Researcher: The target is a glycosyl transferase family 1 domain-containing protein from Bacteroidota. Its site mixes hydrophobic side chains with glutamates, lysines and exposed loop backbone. How can a nanobody cover the greasy parts while satisfying the polar groups beside them?

The target sequence is: MIVPLFSGSGIRIKIIEGMALGKAIISTAIGAEGIDYKNGENILIANTPEEFLEAVEKCSESREFCNFIGSNARKLIEEKHNLDLITQKLEKFYKMVLEN

The starting nanobody is: QVKLQESGGGLVQPGGSLRLSCASSVPLSSIGTMGWYRQAPGKQRELVAGISGSGSTFYADSVKGRFTISRDDAKNTVFLQMNSLTTEDTAVYYCNAVEPSSRPFRSYWGQGTQVTVSS

Modeller: All structures and binding outcomes here are computed predictions, not measurements. Numbering is sequential along each chain, with no antibody scheme. Initially, the binder's CDR1 and CDR2 loops meet target loop residues Gly40 and Glu41 and helix residue Phe68. Its framework reaches target Lys58, Glu64 and Phe65, while CDR3 Phe105 lies against target Leu44, Glu54, Ala55 and Lys58.

Researcher: What does T33W+G50Y do, in CDR1 and CDR2?

Modeller: That candidate comes out behind the start in the prediction. Binder Thr33 hydrogen-bonds to the backbone of target Gly40 and rests against Phe68, which binder Gly50 grazes. The aromatic replacements have no reliable placement, perhaps for lack of room.

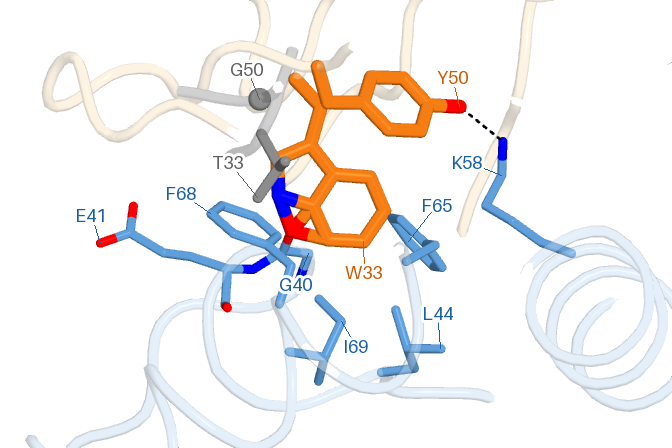
T33W+G50Y near target Gly40, Phe65 and Phe68, with old side chains gray, new ones orange and target residues blue. These views use one predicted model apiece and draw its polar contacts as dashes; the discussion ignores those that don't recur across predictions.

Researcher: And G32E, in CDR1?

Modeller: It is expected to be a weaker binder than the start. Binder Gly32 brushes target Asn39, Gly40 and Glu41, whereas the glutamate cannot be placed with confidence. Repulsion from Glu41 is a plausible cause.

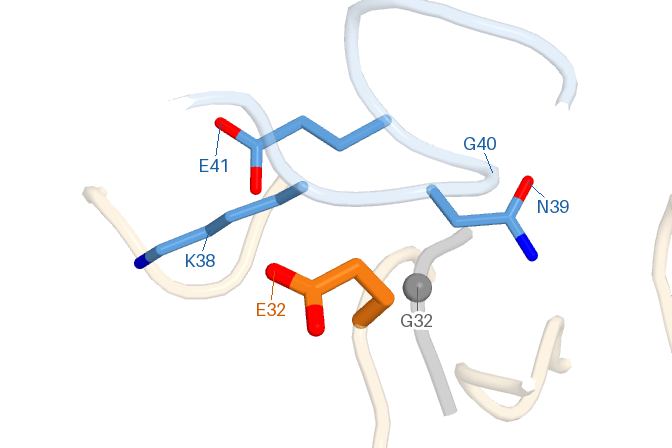
G32E beside target Asn39, Gly40 and Glu41.

Researcher: What about S56N, in CDR2?

Modeller: It comes out ahead in the prediction and becomes the incumbent, the design that further mutations build on. Binder Ser56 hardly reaches the target helix. The longer asparagine hydrogen-bonds to target Asn72 and leans on Lys75, suggesting that its amide spans the gap. Binder Ser54 also gains a hydrogen bond to target Lys38.

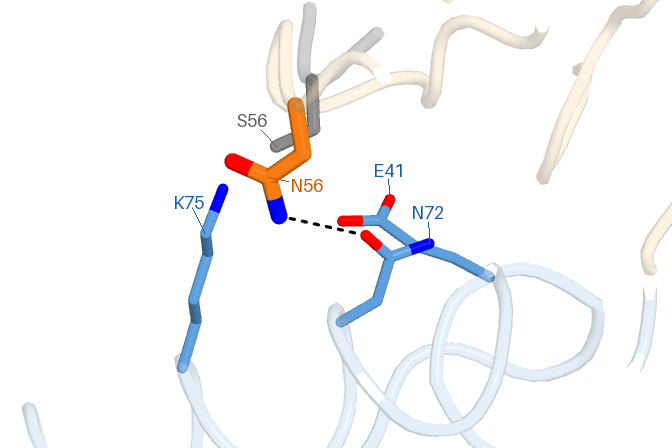
S56N with target Asn72 and Lys75.

Researcher: How does N56I+T57H fare in that loop?

Modeller: The prediction puts it far behind the incumbent. Isoleucine cannot reproduce the amide's bond to target Asn72, and binder Thr57 only skims target Phe68 to begin with. Neither new residue has a dependable position, and either could contribute.

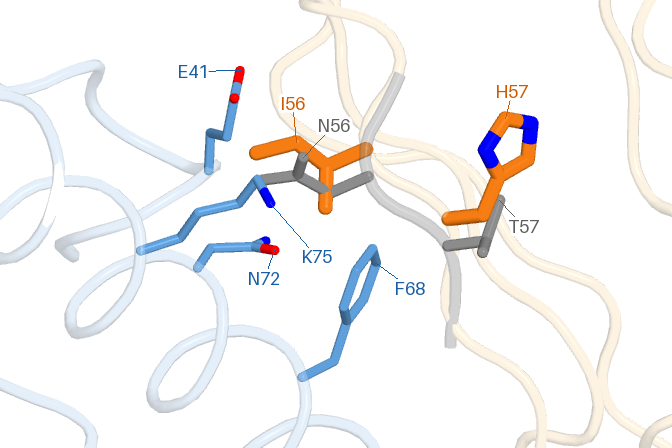
N56I+T57H near target Phe68, Asn72 and Lys75.

Researcher: And N56E alone?

Modeller: A much weaker binder is expected. The asparagine's contacts with target Asn72 and Lys75 give way to an uncertain arrangement. An acid might seem suited to Lys75, but glutamate is longer and lacks the amide's hydrogen-bond donor, which may matter more.

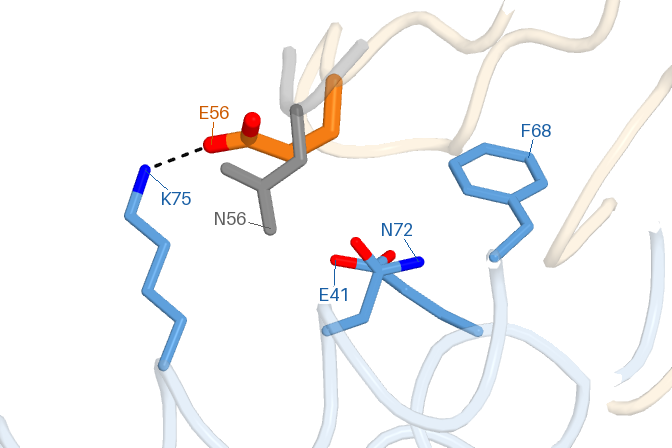
N56E with target Glu41, Asn72 and Lys75.

Researcher: What happens with G32V+G53K, across CDR1 and CDR2?

Modeller: It comes out about level in the prediction, so the incumbent stays. Binder Val32 sits more fully against target Gly40 and Glu41, while binder Lys53, like the glycine, scarcely meets Glu41. Binder Val98 and Pro100 lose their respective contacts with target Phe65 and Asn39, possibly offsetting the gain.

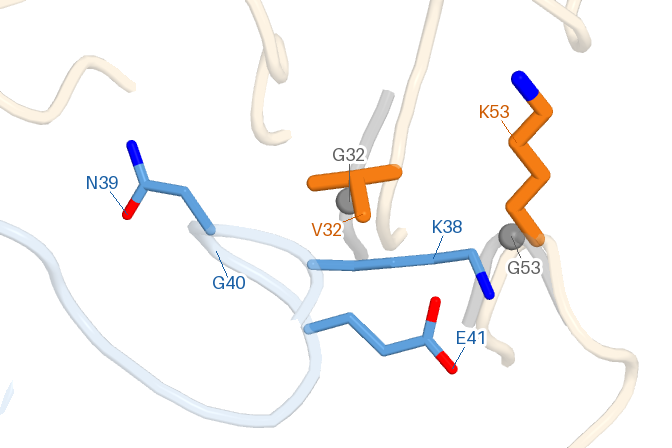
G32V+G53K beside target Gly40 and Glu41.

Researcher: And M34A+S52E, in the same loops?

Modeller: This candidate falls far behind in the prediction. Binder Met34 has little contact with target Phe68, but binder Ser52 hydrogen-bonds to target Glu41. Swapping that hydroxyl for an acid probably brings repulsion, though the new geometry is unresolved, and losing methionine could also disturb the nanobody's core.

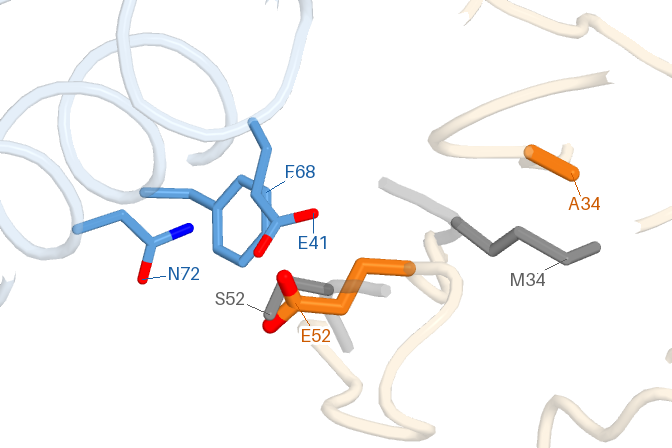
M34A+S52E near target Glu41 and Phe68.

Researcher: What of G50D+S101Y, in CDR2 and CDR3?

Modeller: It is expected to be a far weaker binder. Binder Gly50 lies at the edge of target Phe68, and binder Ser101 has no consistent partner. Neither replacement is reliably placed. Burying aspartate beside a hydrophobic ring could be costly, but the tyrosine's effect cannot be separated.

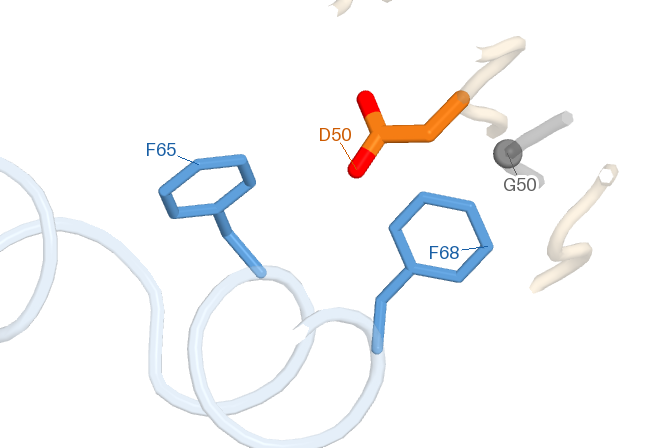
G50D with target Phe65 and Phe68.

Researcher: How about P100G+S102N, within CDR3?

Modeller: It comes out far ahead in the prediction, and both mutations join S56N in the incumbent. Binder Gly100 touches target Asn39 less than proline does, and position 102 has no steady partner either way. However, binder Ser101 and Arg103 gain backbone hydrogen bonds to target Asn39, so the loop may be freer to settle against it.

Elsewhere, binder Asn56 packs against target Asn72, and binder Glu46 no longer sits near the like charge of target Glu64. The gain comes despite binder Leu47 leaving target Phe68 and binder Ser107 losing a hydrogen bond to target Lys58.

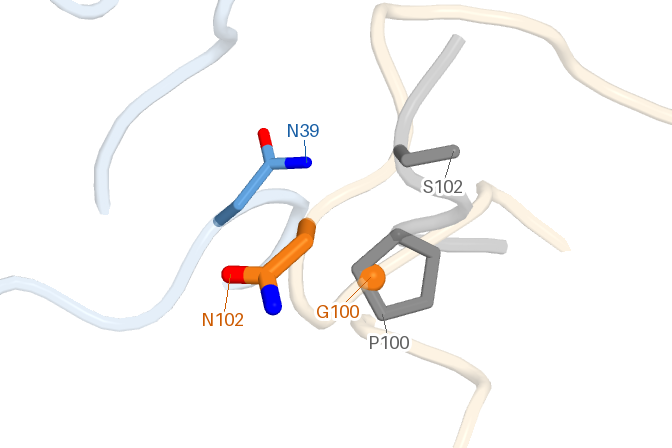
P100G+S102N near target Asn39.

Researcher: What does G50K+P104Y give, in CDR2 and CDR3?

Modeller: A candidate far behind the incumbent in the prediction. Binder Lys50 now presses against target Phe65 and Phe68. Binder Tyr104 keeps proline's contact with target Glu51 and adds a backbone hydrogen bond to Asn39. But binder Leu47 leaves target Phe65, and binder Ser54 and Arg103 lose their bonds to target Lys38 and Asn39. Those losses, or a charge against hydrophobic rings, may outweigh the added contact.

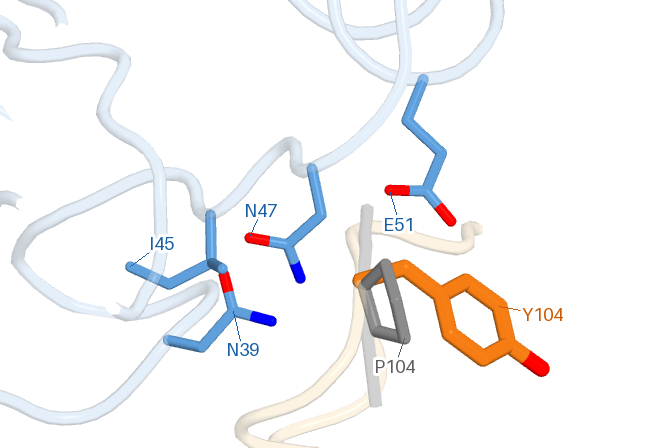
P104Y with target Asn39 and Glu51.

Researcher: And S54T+T57K, in CDR2?

Modeller: Predicted binding is essentially unchanged, and the pair is not kept. Binder Thr54 retains a hydroxyl and the hydrogen bonding to target Glu41, while packing replaces the bond to target Lys38. Binder position 57 still only grazes target Phe68.

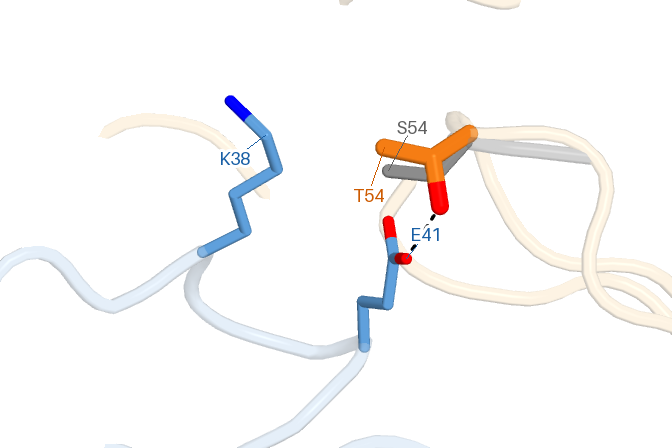
S54T beside target Lys38 and Glu41.

Researcher: What about G53L+P104G, in CDR2 and CDR3?

Modeller: This is expected to be a stronger binder and becomes the incumbent. Binder Leu53 keeps the backbone hydrogen bond to target Glu41, while binder Gly104 trades proline's packing on target Glu51 for glancing contacts. Binder Ser52 and Asn56 now rest against target Phe68, although Ser54 loses its bond to target Lys38. The loops may seat better, but neither mutation can take the credit alone.

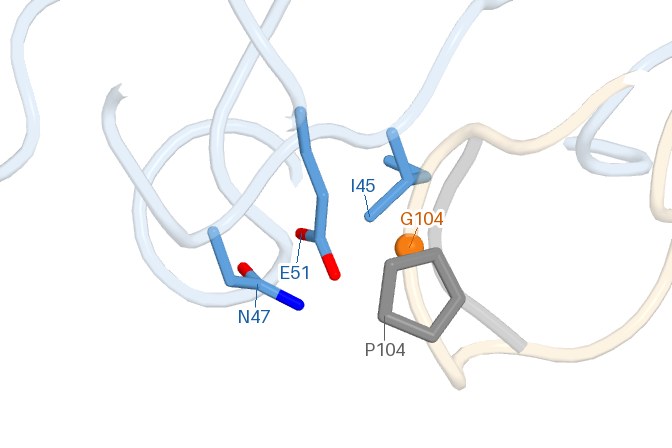
P104G near target Ile45, Asn47 and Glu51.

Researcher: How does T33E+G50W do, in CDR1 and CDR2?

Modeller: It lands far behind in the prediction, with no trustworthy bound arrangement. Binder Thr33 holds target Gly40 through both backbone and hydroxyl. Glutamate removes that hydroxyl, and tryptophan may crowd target Phe68 where glycine just brushes it.

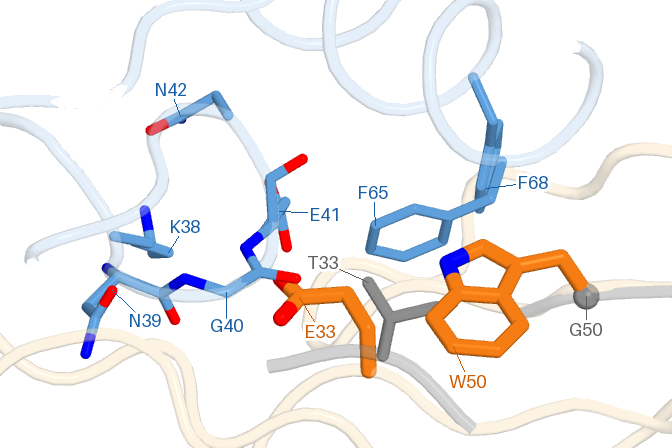
T33E+G50W laid onto the earlier design's pose, near target Gly40, Glu41 and Phe68.

Researcher: And F105R, in CDR3?

Modeller: A weaker binder is expected. Binder Phe105 nestles among target Leu44, Glu54, Ala55 and Lys58, and pairs its backbone with target Ile45. Arginine keeps only a faint contact with Glu54. This patch apparently prefers a hydrophobic ring to a complementary charge.

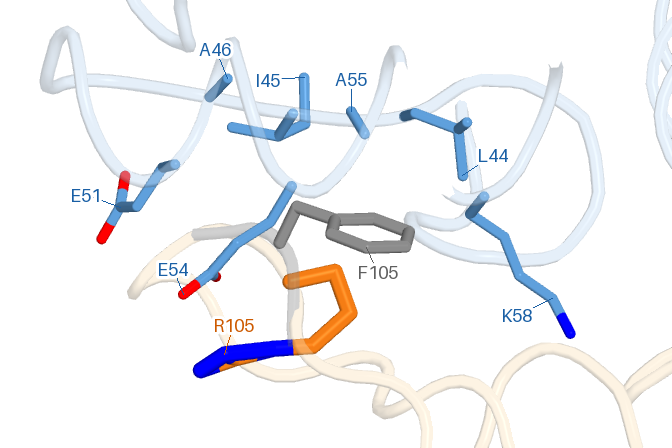
F105R among target Leu44, Ile45, Glu54, Ala55 and Lys58.

Researcher: What about V98I+S107L, also in CDR3?

Modeller: The pair comes out behind in the prediction. Binder Ile98 adds target Leu44 to valine's contacts with Gly40 and Phe65. Binder Leu107 lies against target Glu54 and Lys58, where serine only skims Lys58. CDR3 gains backbone hydrogen bonds too, but its Phe105 loses target Leu44, and binder Ser52 and Asn56 lose target Phe68. The extra bulk may displace more useful packing.

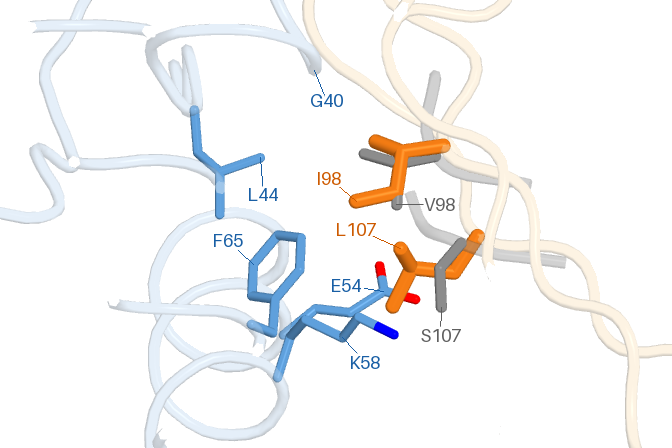
V98I+S107L with target Leu44, Glu54, Lys58 and Phe65.

Researcher: And G32I+S54A, in CDR1 and CDR2?

Modeller: It is expected to be a much weaker binder. Binder Ile32 gains packing against target Gly40 and Glu41, but binder Ala54 loses serine's hydrogen bonds to Glu41, and binder Thr33 loses its own to Gly40. Greasy contact seems a poor substitute for those bonds, whichever mutation is chiefly responsible.

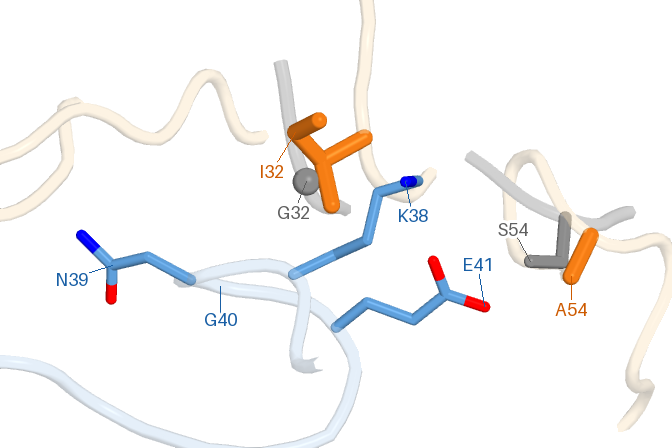
G32I+S54A beside target Gly40 and Glu41.

Researcher: What does L53F do, in CDR2?

Modeller: It roughly ties with the incumbent in the prediction and is not adopted. Binder Phe53 lies against target Lys38 but drops the backbone bond to Glu41. Binder Ser29 and Gly100 gain backbone hydrogen bonds to target Lys38, while binder Arg106 loses its salt bridge to target Glu54. The changes appear to cancel.

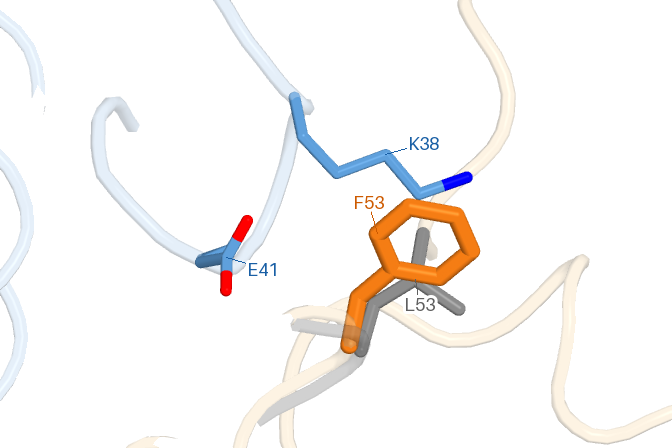
L53F with target Lys38 and Glu41.

Researcher: Which design is best overall?

Modeller: The one carrying G53L+S56N+P100G+S102N+P104G. It comes out far ahead of the start in the prediction, with a confidently modelled interface.

Its sequence is: QVKLQESGGGLVQPGGSLRLSCASSVPLSSIGTMGWYRQAPGKQRELVAGISLSGNTFYADSVKGRFTISRDDAKNTVFLQMNSLTTEDTAVYYCNAVEGSNRGFRSYWGQGTQVTVSS

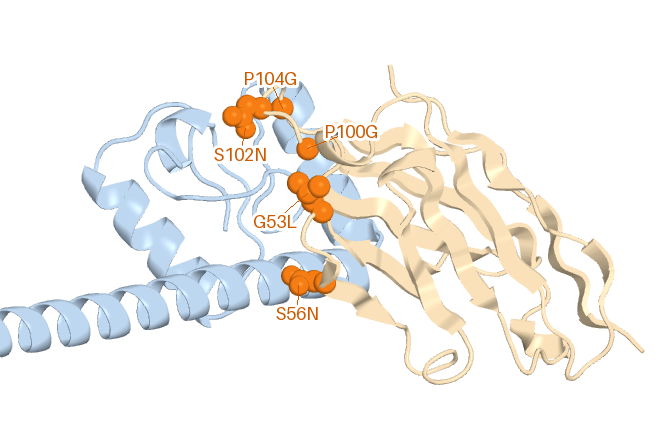
The whole final complex, with the target pale blue, the binder pale orange and side chains that differ from the start as orange spheres.

Researcher: So what does this target want from a binder?

Modeller: The predictions favor small hydroxyl side chains at binder positions 33, 52 and 54, bonding to target Gly40 and Glu41, and a neutral amide at 56 for target Asn72. They favor a hydrophobic ring at binder 105, while binder Leu47, Phe58 and Val98 cover target Phe65 and Phe68. Binder Tyr37 and Asn96 bond to target Lys58, and binder Arg106 pairs with target Glu54, though no candidate tests those residues. Glycines replacing the CDR3 prolines are favored, on the evidence of paired mutations.

They disfavor acids at binder 32 and 56, probably also at 33 and 52, and bulk that displaces existing bonds or packing. Binder Gly50 seems best left alone, since every candidate replacing it falls behind, although each carries another mutation too.